Client: The target is a sterol-binding protein from Actinomycetes: MTSTHEFFDDLARRGHDPLLGRVTADVRFDLVGSGETEHILVRIDHGDITVSAEDAPAQCVVSGDRALLDAIVDGGTSIMTALLRGELAVDGDPELLVLTQRLFPGRVAGSRSEQAARERRSP

The starting nanobody, numbered sequentially along its chain, is: QVQLVESGGGSVQAGGSLRLSCAASGNISSILILGWFRQAPGKEREGVAALLNSGSSTYYADSVKGRFTVSLDNAKNTVYLQMNSLKPEDTALYYCAARRRVSYSGGYTPNGYSYWGQGTQVTVSA

Folding the sequences together gives this model.
Amino acid sequence: MTSTHEFFDDLARRGHDPLLGRVTADVRFDLVGSGETEHILVRIDHGDITVSAEDAPAQCVVSGDRALLDAIVDGGTSIMTALLRGELAVDGDPELLVLTQRLFPGRVAGSRSEQAARERRSP
Amino acid sequence: QVQLVESGGGSVQAGGSLRLSCAASGNISSILILGWFRQAPGKEREGVAALLNSGSSTYYADSVKGRFTVSLDNAKNTVYLQMNSLKPEDTALYYCAARRRVSYSGGYTPNGYSYWGQGTQVTVSA
Repeated sequence: MTSTHEFFDDLARRGHDPLLGRVTADVRFDLVGSGETEHILVRIDHGDITVSAEDAPAQCVVSGDRALLDAIVDGGTSIMTALLRGELAVDGDPELLVLTQRLFPGRVAGSRSEQAARERRSP
Repeated sequence: QVQLVESGGGSVQAGGSLRLSCAASGNISSILILGWFRQAPGKEREGVAALLNSGSSTYYADSVKGRFTVSLDNAKNTVYLQMNSLKPEDTALYYCAARRRVSYSGGYTPNGYSYWGQGTQVTVSA
């Protein structure tokens, strides 16, 4: 049992996020380690969220070390910070990374709110 | 291919300011992230600041937050690092780096930055 797996299991159990009601997107996470790469595919269809182990193309593919992904989902660091340090690889639309980060349940609210406020475009 | 050319390094007293520039040329549309790294003698290279090529998100190392500001001039394909309140521990060779959009099938992970400048020296004296 890892924090990353618990995070994505919790995301799948929520199944829907009304704030994403206008969103259709797919983001795949590739967890890299000493063995085979594990794939976690997150699909958002007008707010409906599904999670699978499918190795399929995605609009955004994020690859990183398993331990780093655990730290990210635990709120110890952010996806964007890890990306900027060169610790994550990404292919595709980077704004989907920001979107995925907003889906994190139980994240440190102050950290997320500060990033969102600094990066937010006026509605 | 993308080429990165840094400029603006130099010597300054503690508390002073410098502005680094990094001009990017070549296939700029392939760039996802522009960033700054630094390496002091005998230390590992560390990320300092970076931004998405769109300019919509920026990130800073904790050691420089509030003192450094990264920005992008899309018309000139130039990223800047404004360094204020400089300290002797900021002394390092500063690199501009660019991370390209890469295919999922590329198999790449750690570090993710494909293009690097040759570096510009920043020296901060007490």

Consultant: All structures and outcomes here are computed predictions, untested by experiment.

Client: Going by the predictions, should the binder mutations I to W at position 33 in CDR1 and Y to E at position 104 in CDR3 be avoided?

Consultant: Yes, predicted binding drops. Neither design settles into a reliable pose, so contacts cannot explain it. The starting sequence remains our template, the best design so far.

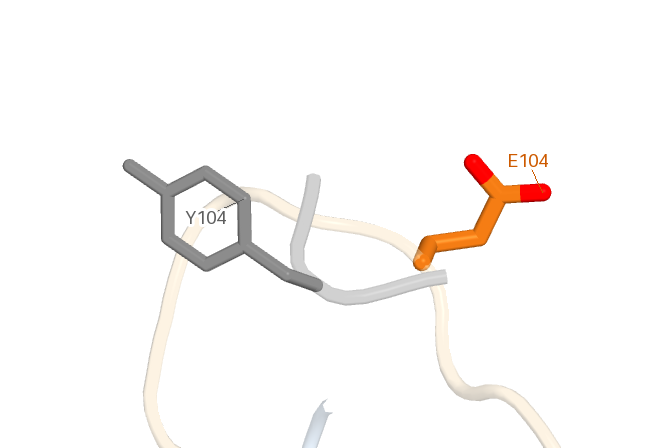
Y to E at position 104, with no target residue close enough to draw; close-ups show old side chains gray, new ones orange and target residues blue. Each close-up shows one of several predicted models, with close polar atoms joined by dashes; the description keeps to bonds found in a majority of the models.

Client: Do L to R at position 52 and T to I at position 58 in CDR2, plus G to V at position 112 in CDR3, reduce predicted affinity?

Consultant: Yes, they reduce it. Placement is still uncertain, leaving no structural explanation, and the template stays.

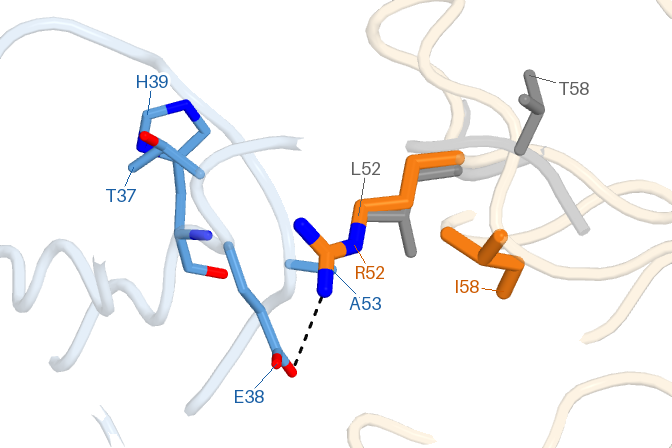
L to R at position 52 and T to I at position 58, with target T37, E38, H39 and A53.

Client: Classify the modelled effect on binding of three CDR2 mutations: A to S at position 50, S to I at position 54 and S to T at position 57.

Consultant: Decreased, again without a dependable pose to show why. None is kept.

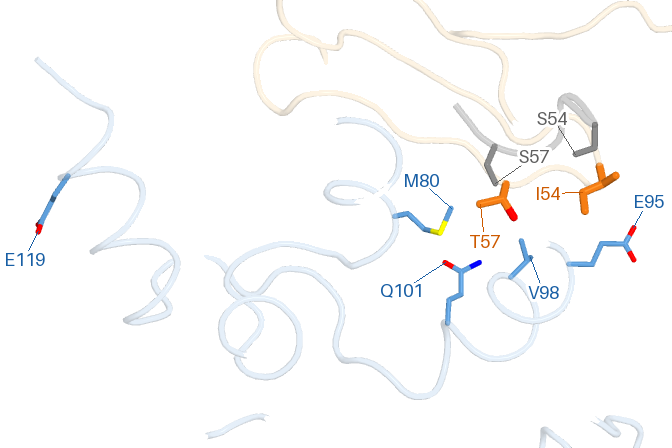
S to T at position 57 and S to I at position 54, with target M80, E95, V98 and Q101.

Client: Describe the change in predicted affinity from Y to L at position 104 and P to K at position 110, both in CDR3.

Consultant: Predicted affinity rises, and a credible pose emerges. Binder L104 rests against target V61, A89, V90 and D91, with a backbone hydrogen bond to D91. Binder K110 forms a salt bridge with target D65. Either hydrophobic fit or charge pairing could help anchor the loop. This mutant becomes the template.

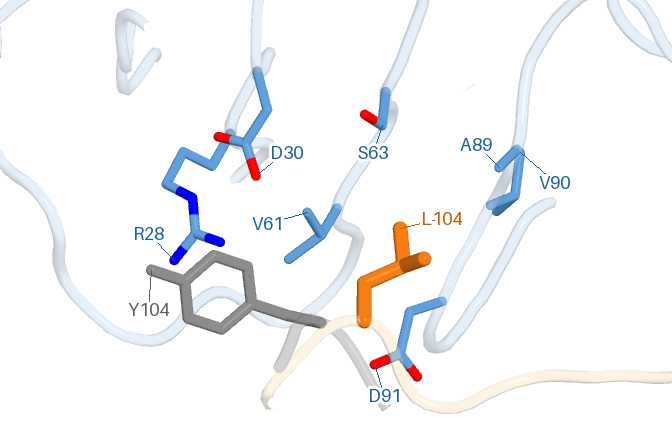
Y to L at position 104, with target V61, A89, V90 and D91.

Client: Is expected binding lower or higher after L to S at position 52 and R to S at position 99?

Consultant: Much lower, and the pose becomes unreliable. In the template, binder L52 contacts target P94, while CDR3's R99 lies against target G86 and hydrogen-bonds to the backbone of L83 and L88. Serines are probably too short to replace these contacts, so the template stands.

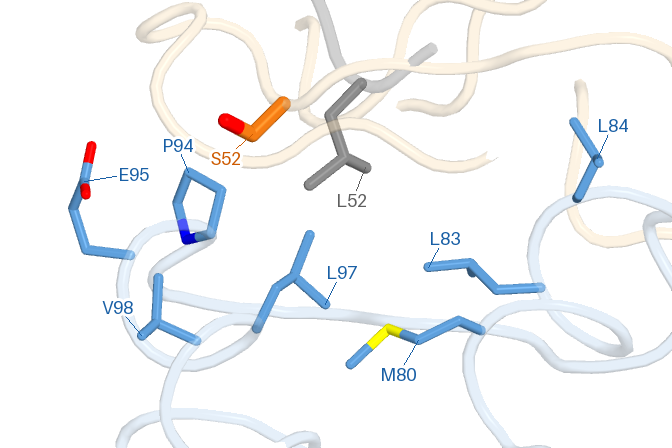
L to S at position 52, with target L83, L84 and P94.

Client: With L to E at position 51 and Y to F at position 108, is the binder predicted to become less sticky?

Consultant: Yes, less sticky, with no trustworthy pose. Binder L51 only grazes target L84 in the template, whereas Y108 covers target V32, S63, G64 and A89. A charge beside a greasy patch or the missing tyrosine hydroxyl might be responsible. Both mutations are dropped.

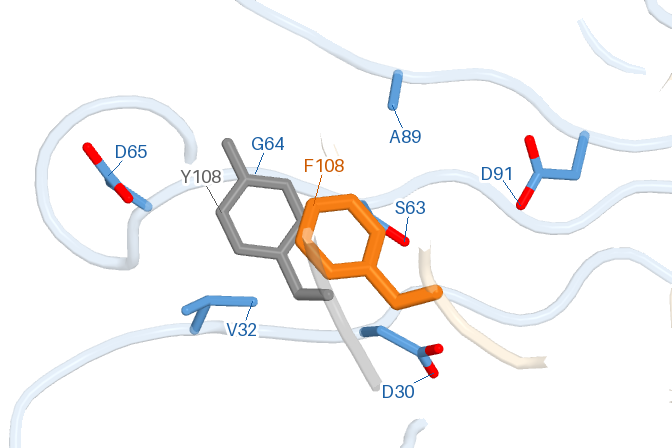
Y to F at position 108, with target V32, S63, G64 and A89.

Client: Do the predictions advise avoiding I to V at position 33 with S to F at position 57?

Consultant: No, they boost predicted binding greatly. Binder S57 only skims target M80 and V98, but F57 presses against M80 and L84, plausibly burying hydrophobic helix surface. The smaller binder V33 keeps target L84 and gives up L83. Binder D62 also gains a salt bridge with target R107. Both mutations enter the template, sharing the credit.

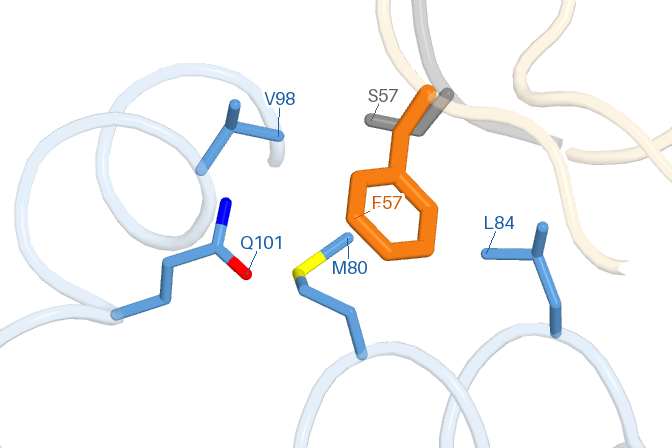
S to F at position 57, with target M80, L84, V98 and Q101.

Client: Do R to Y at position 99 and G to Q at position 112 reduce computed affinity?

Consultant: No, they raise it. Binder Y99 retains arginine's contact with target G86 and its bond to the L83 backbone, losing the one to L88. Where glycine only brushes target G86, binder Q112 pairs backbones with it and also contacts A89. Binder V102 and Y108 gain hydrogen bonds to the backbone of target V90 and E87, respectively. This network seems to outweigh lost packing at binder A50 and L104, and the mutant becomes the template.

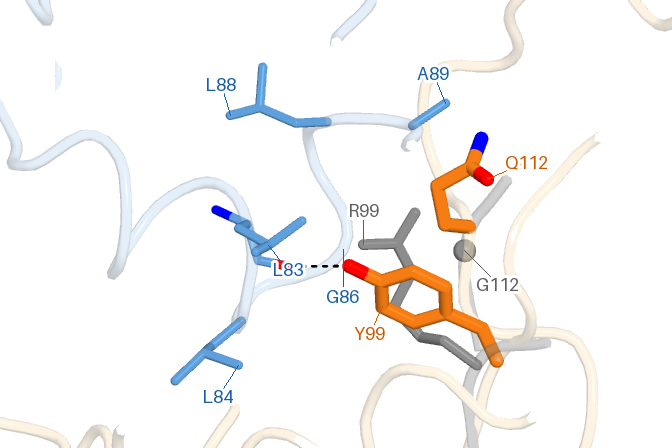
R to Y at position 99 and G to Q at position 112, with target L83, G86, L88 and A89.

Client: Classify the predicted effect on binding of A to L at position 50 with F to L at position 57.

Consultant: Decreased. Binder L50 reaches target L83 and L84, where alanine scarcely meets L84. However, binder L57 trades the ring's contacts with target M80, L84 and Q101 for V98 alone, and binder V33 and L52 lose L84. Crowding or loss of the ring may explain it. We keep the template.

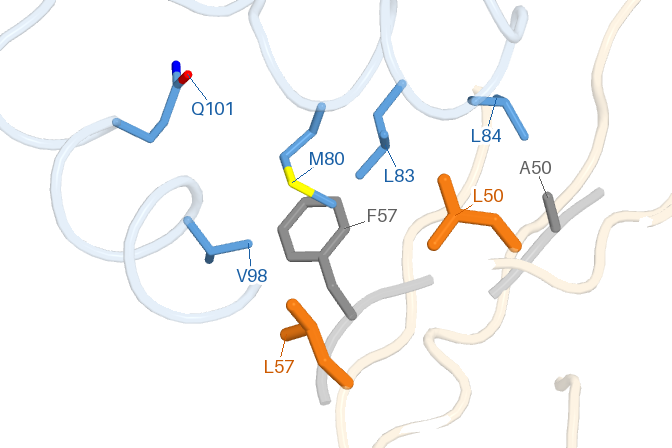
F to L at position 57 and A to L at position 50, with target M80, L83, L84 and V98.

Client: How does predicted affinity change with S to T at position 56, F to T at position 57 and Q to G at position 112?

Consultant: It falls sharply, and the pose moves. The hydrogen bond to target E95 passes from binder position 56 to T57, which touches V98 but abandons M80, L84 and Q101. Binder G112 loses its hold on target G86 and A89. Two anchors appear weakened at once, so the template is unchanged.

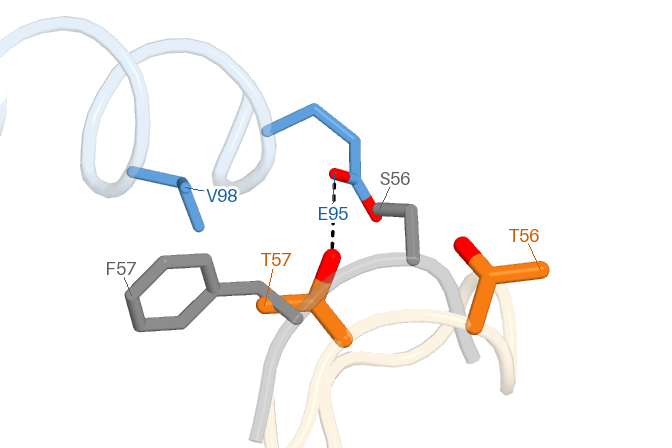
F to T at position 57 and S to T at position 56, with target E95 and V98.

Client: Is modelled binding lower or higher after S to N at position 54, S to K at position 103 and G to S at position 107?

Consultant: Higher, though the contacts hardly explain why. Binder N54 hydrogen-bonds to target E95 as serine does, K103 still just grazes target D91, and position 107 remains without lasting contact. Elsewhere, small gains and losses offset each other. Lysine may complement the nearby acid, but that is conjecture. All three join the template.

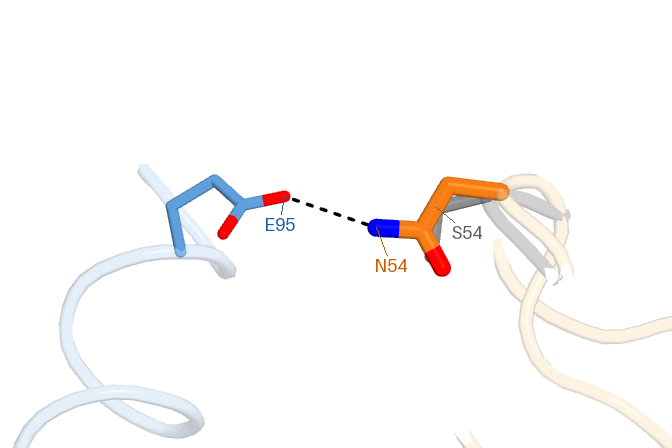
S to N at position 54, with target E95.

Client: With L to F at position 32 and K to E at position 103, is the binder expected to be less sticky?

Consultant: Yes, less sticky, although binder F32 adds target L83 to leucine's contacts with V90 and P94. Binder E103 sits marginally against target D91, and binder K65 comes near target R107, so like-charge repulsion is a possible cause. The template holds.

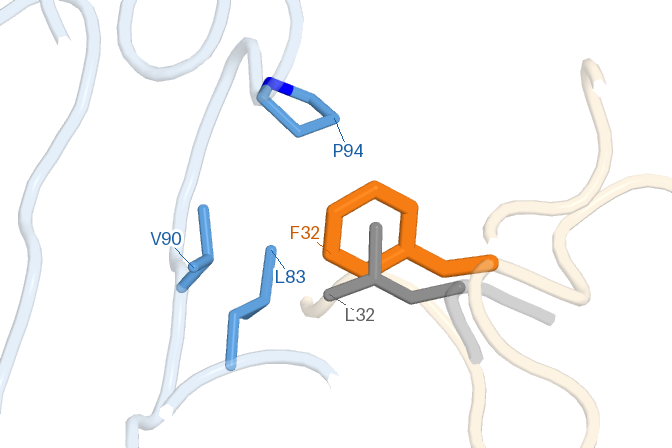
L to F at position 32, with target L83, V90 and P94.

Client: On the predictions, should Y to W at position 99, L to H at position 104 and N to H at position 111 be avoided?

Consultant: Yes, predicted binding drops steeply and the binder repositions. Its W99, lacking tyrosine's hydroxyl, still touches target L83 but no longer bonds to that backbone. Binder H104 likewise touches target D91 without the earlier hydrogen bond. A new bond from binder H111 to the target's G86 backbone apparently cannot compensate. None is carried forward.

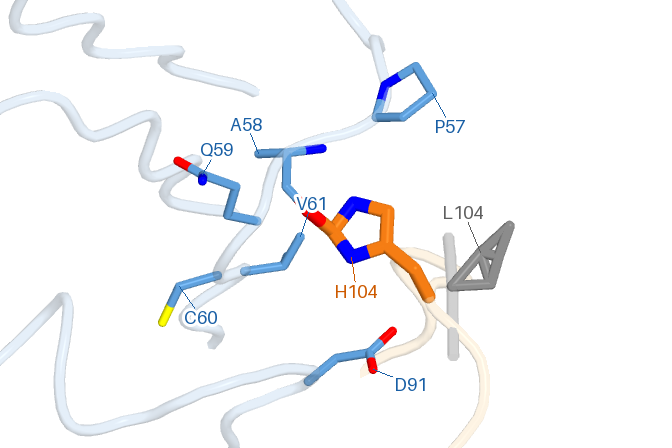
L to H at position 104, with target Q59, C60, V61 and D91.

Client: Do L to W at position 52 and Q to V at position 112 reduce predicted affinity?

Consultant: Yes, they reduce it. Binder W52 swaps target L84 for M80, L83, P94 and V98, plus a hydrogen bond to E95, while V112 preserves glutamine's contacts. Yet binder L32 loses target V90, and Y108 loses its bond to target E87. The bulky ring may displace other anchors. The template stays.

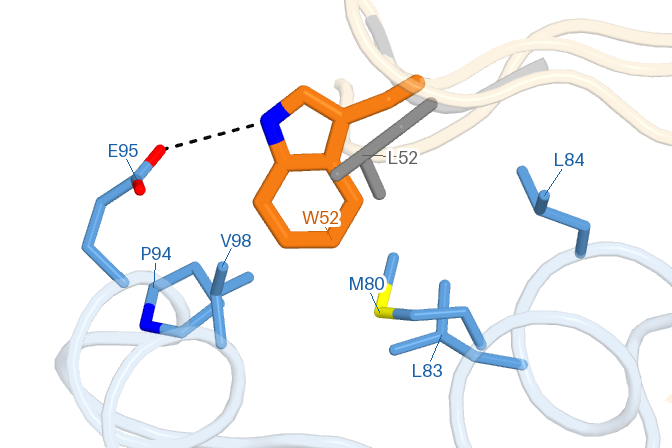
L to W at position 52, with target M80, L83, P94, E95 and V98.

Client: Classify the computed effect on binding of F to L at position 57, V to L at position 102 and Y to E at position 113.

Consultant: Greatly decreased, with an altered pose. Binder L57 loses target V98, and L102 no longer pairs backbones with target V90. Binder E113 forfeits tyrosine's packing against target R85 and G86 and its bond to the L84 backbone. Any of these could matter, and the template is retained.

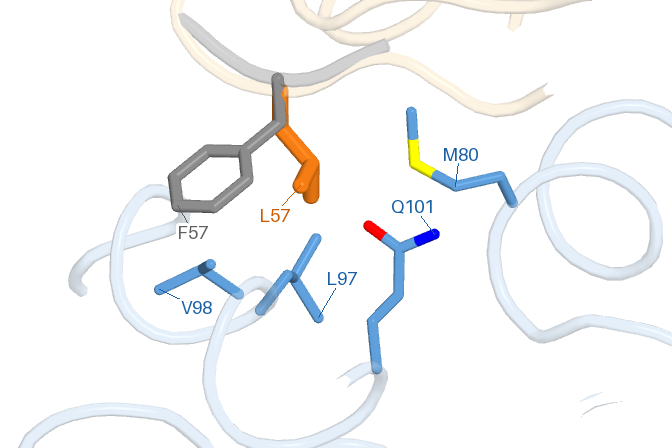
F to L at position 57, with target M80, V98 and Q101.

Client: Which design is best overall?

Consultant: The current template, predicted to bind far better than the start, with a confidently modelled interface: QVQLVESGGGSVQAGGSLRLSCAASGNISSILVLGWFRQAPGKEREGVAALLNNGSFTYYADSVKGRFTVSLDNAKNTVYLQMNSLKPEDTALYYCAAYRRVKLSGSYTKNQYSYWGQGTQVTVSA

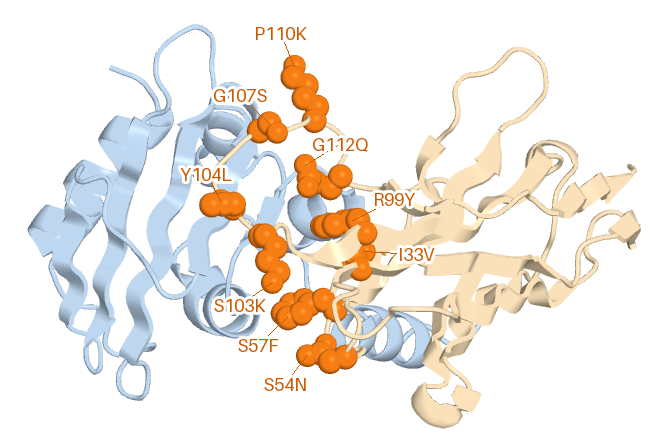
The final complex, with the target pale blue, the binder pale orange and side chains differing from the start as orange spheres.

Client: What does this target want from a binder?

Consultant: The predictions favor hydrophobic cover for its helices. Binder V33, A50 and L52 supply modest side chains around target L84, L32 meets V90 and P94, and aromatic F57 spans M80, V98 and Q101. Alongside, polar binder N54 bonds to target E95, and Y59 to R85.

They also favor a CDR3 that hydrogen-bonds to the target's backbone from L83 to G92, through tyrosines at binder positions 99, 108 and 113, R101, and the main chain at V102 and Q112, with L104 bonding to target D91.

They disfavor replacing F57 or those tyrosines, enlarging binder positions 32, 50 or 52, and placing acids near target D91. Since mutations always come in groups here, each single-position preference remains an inference.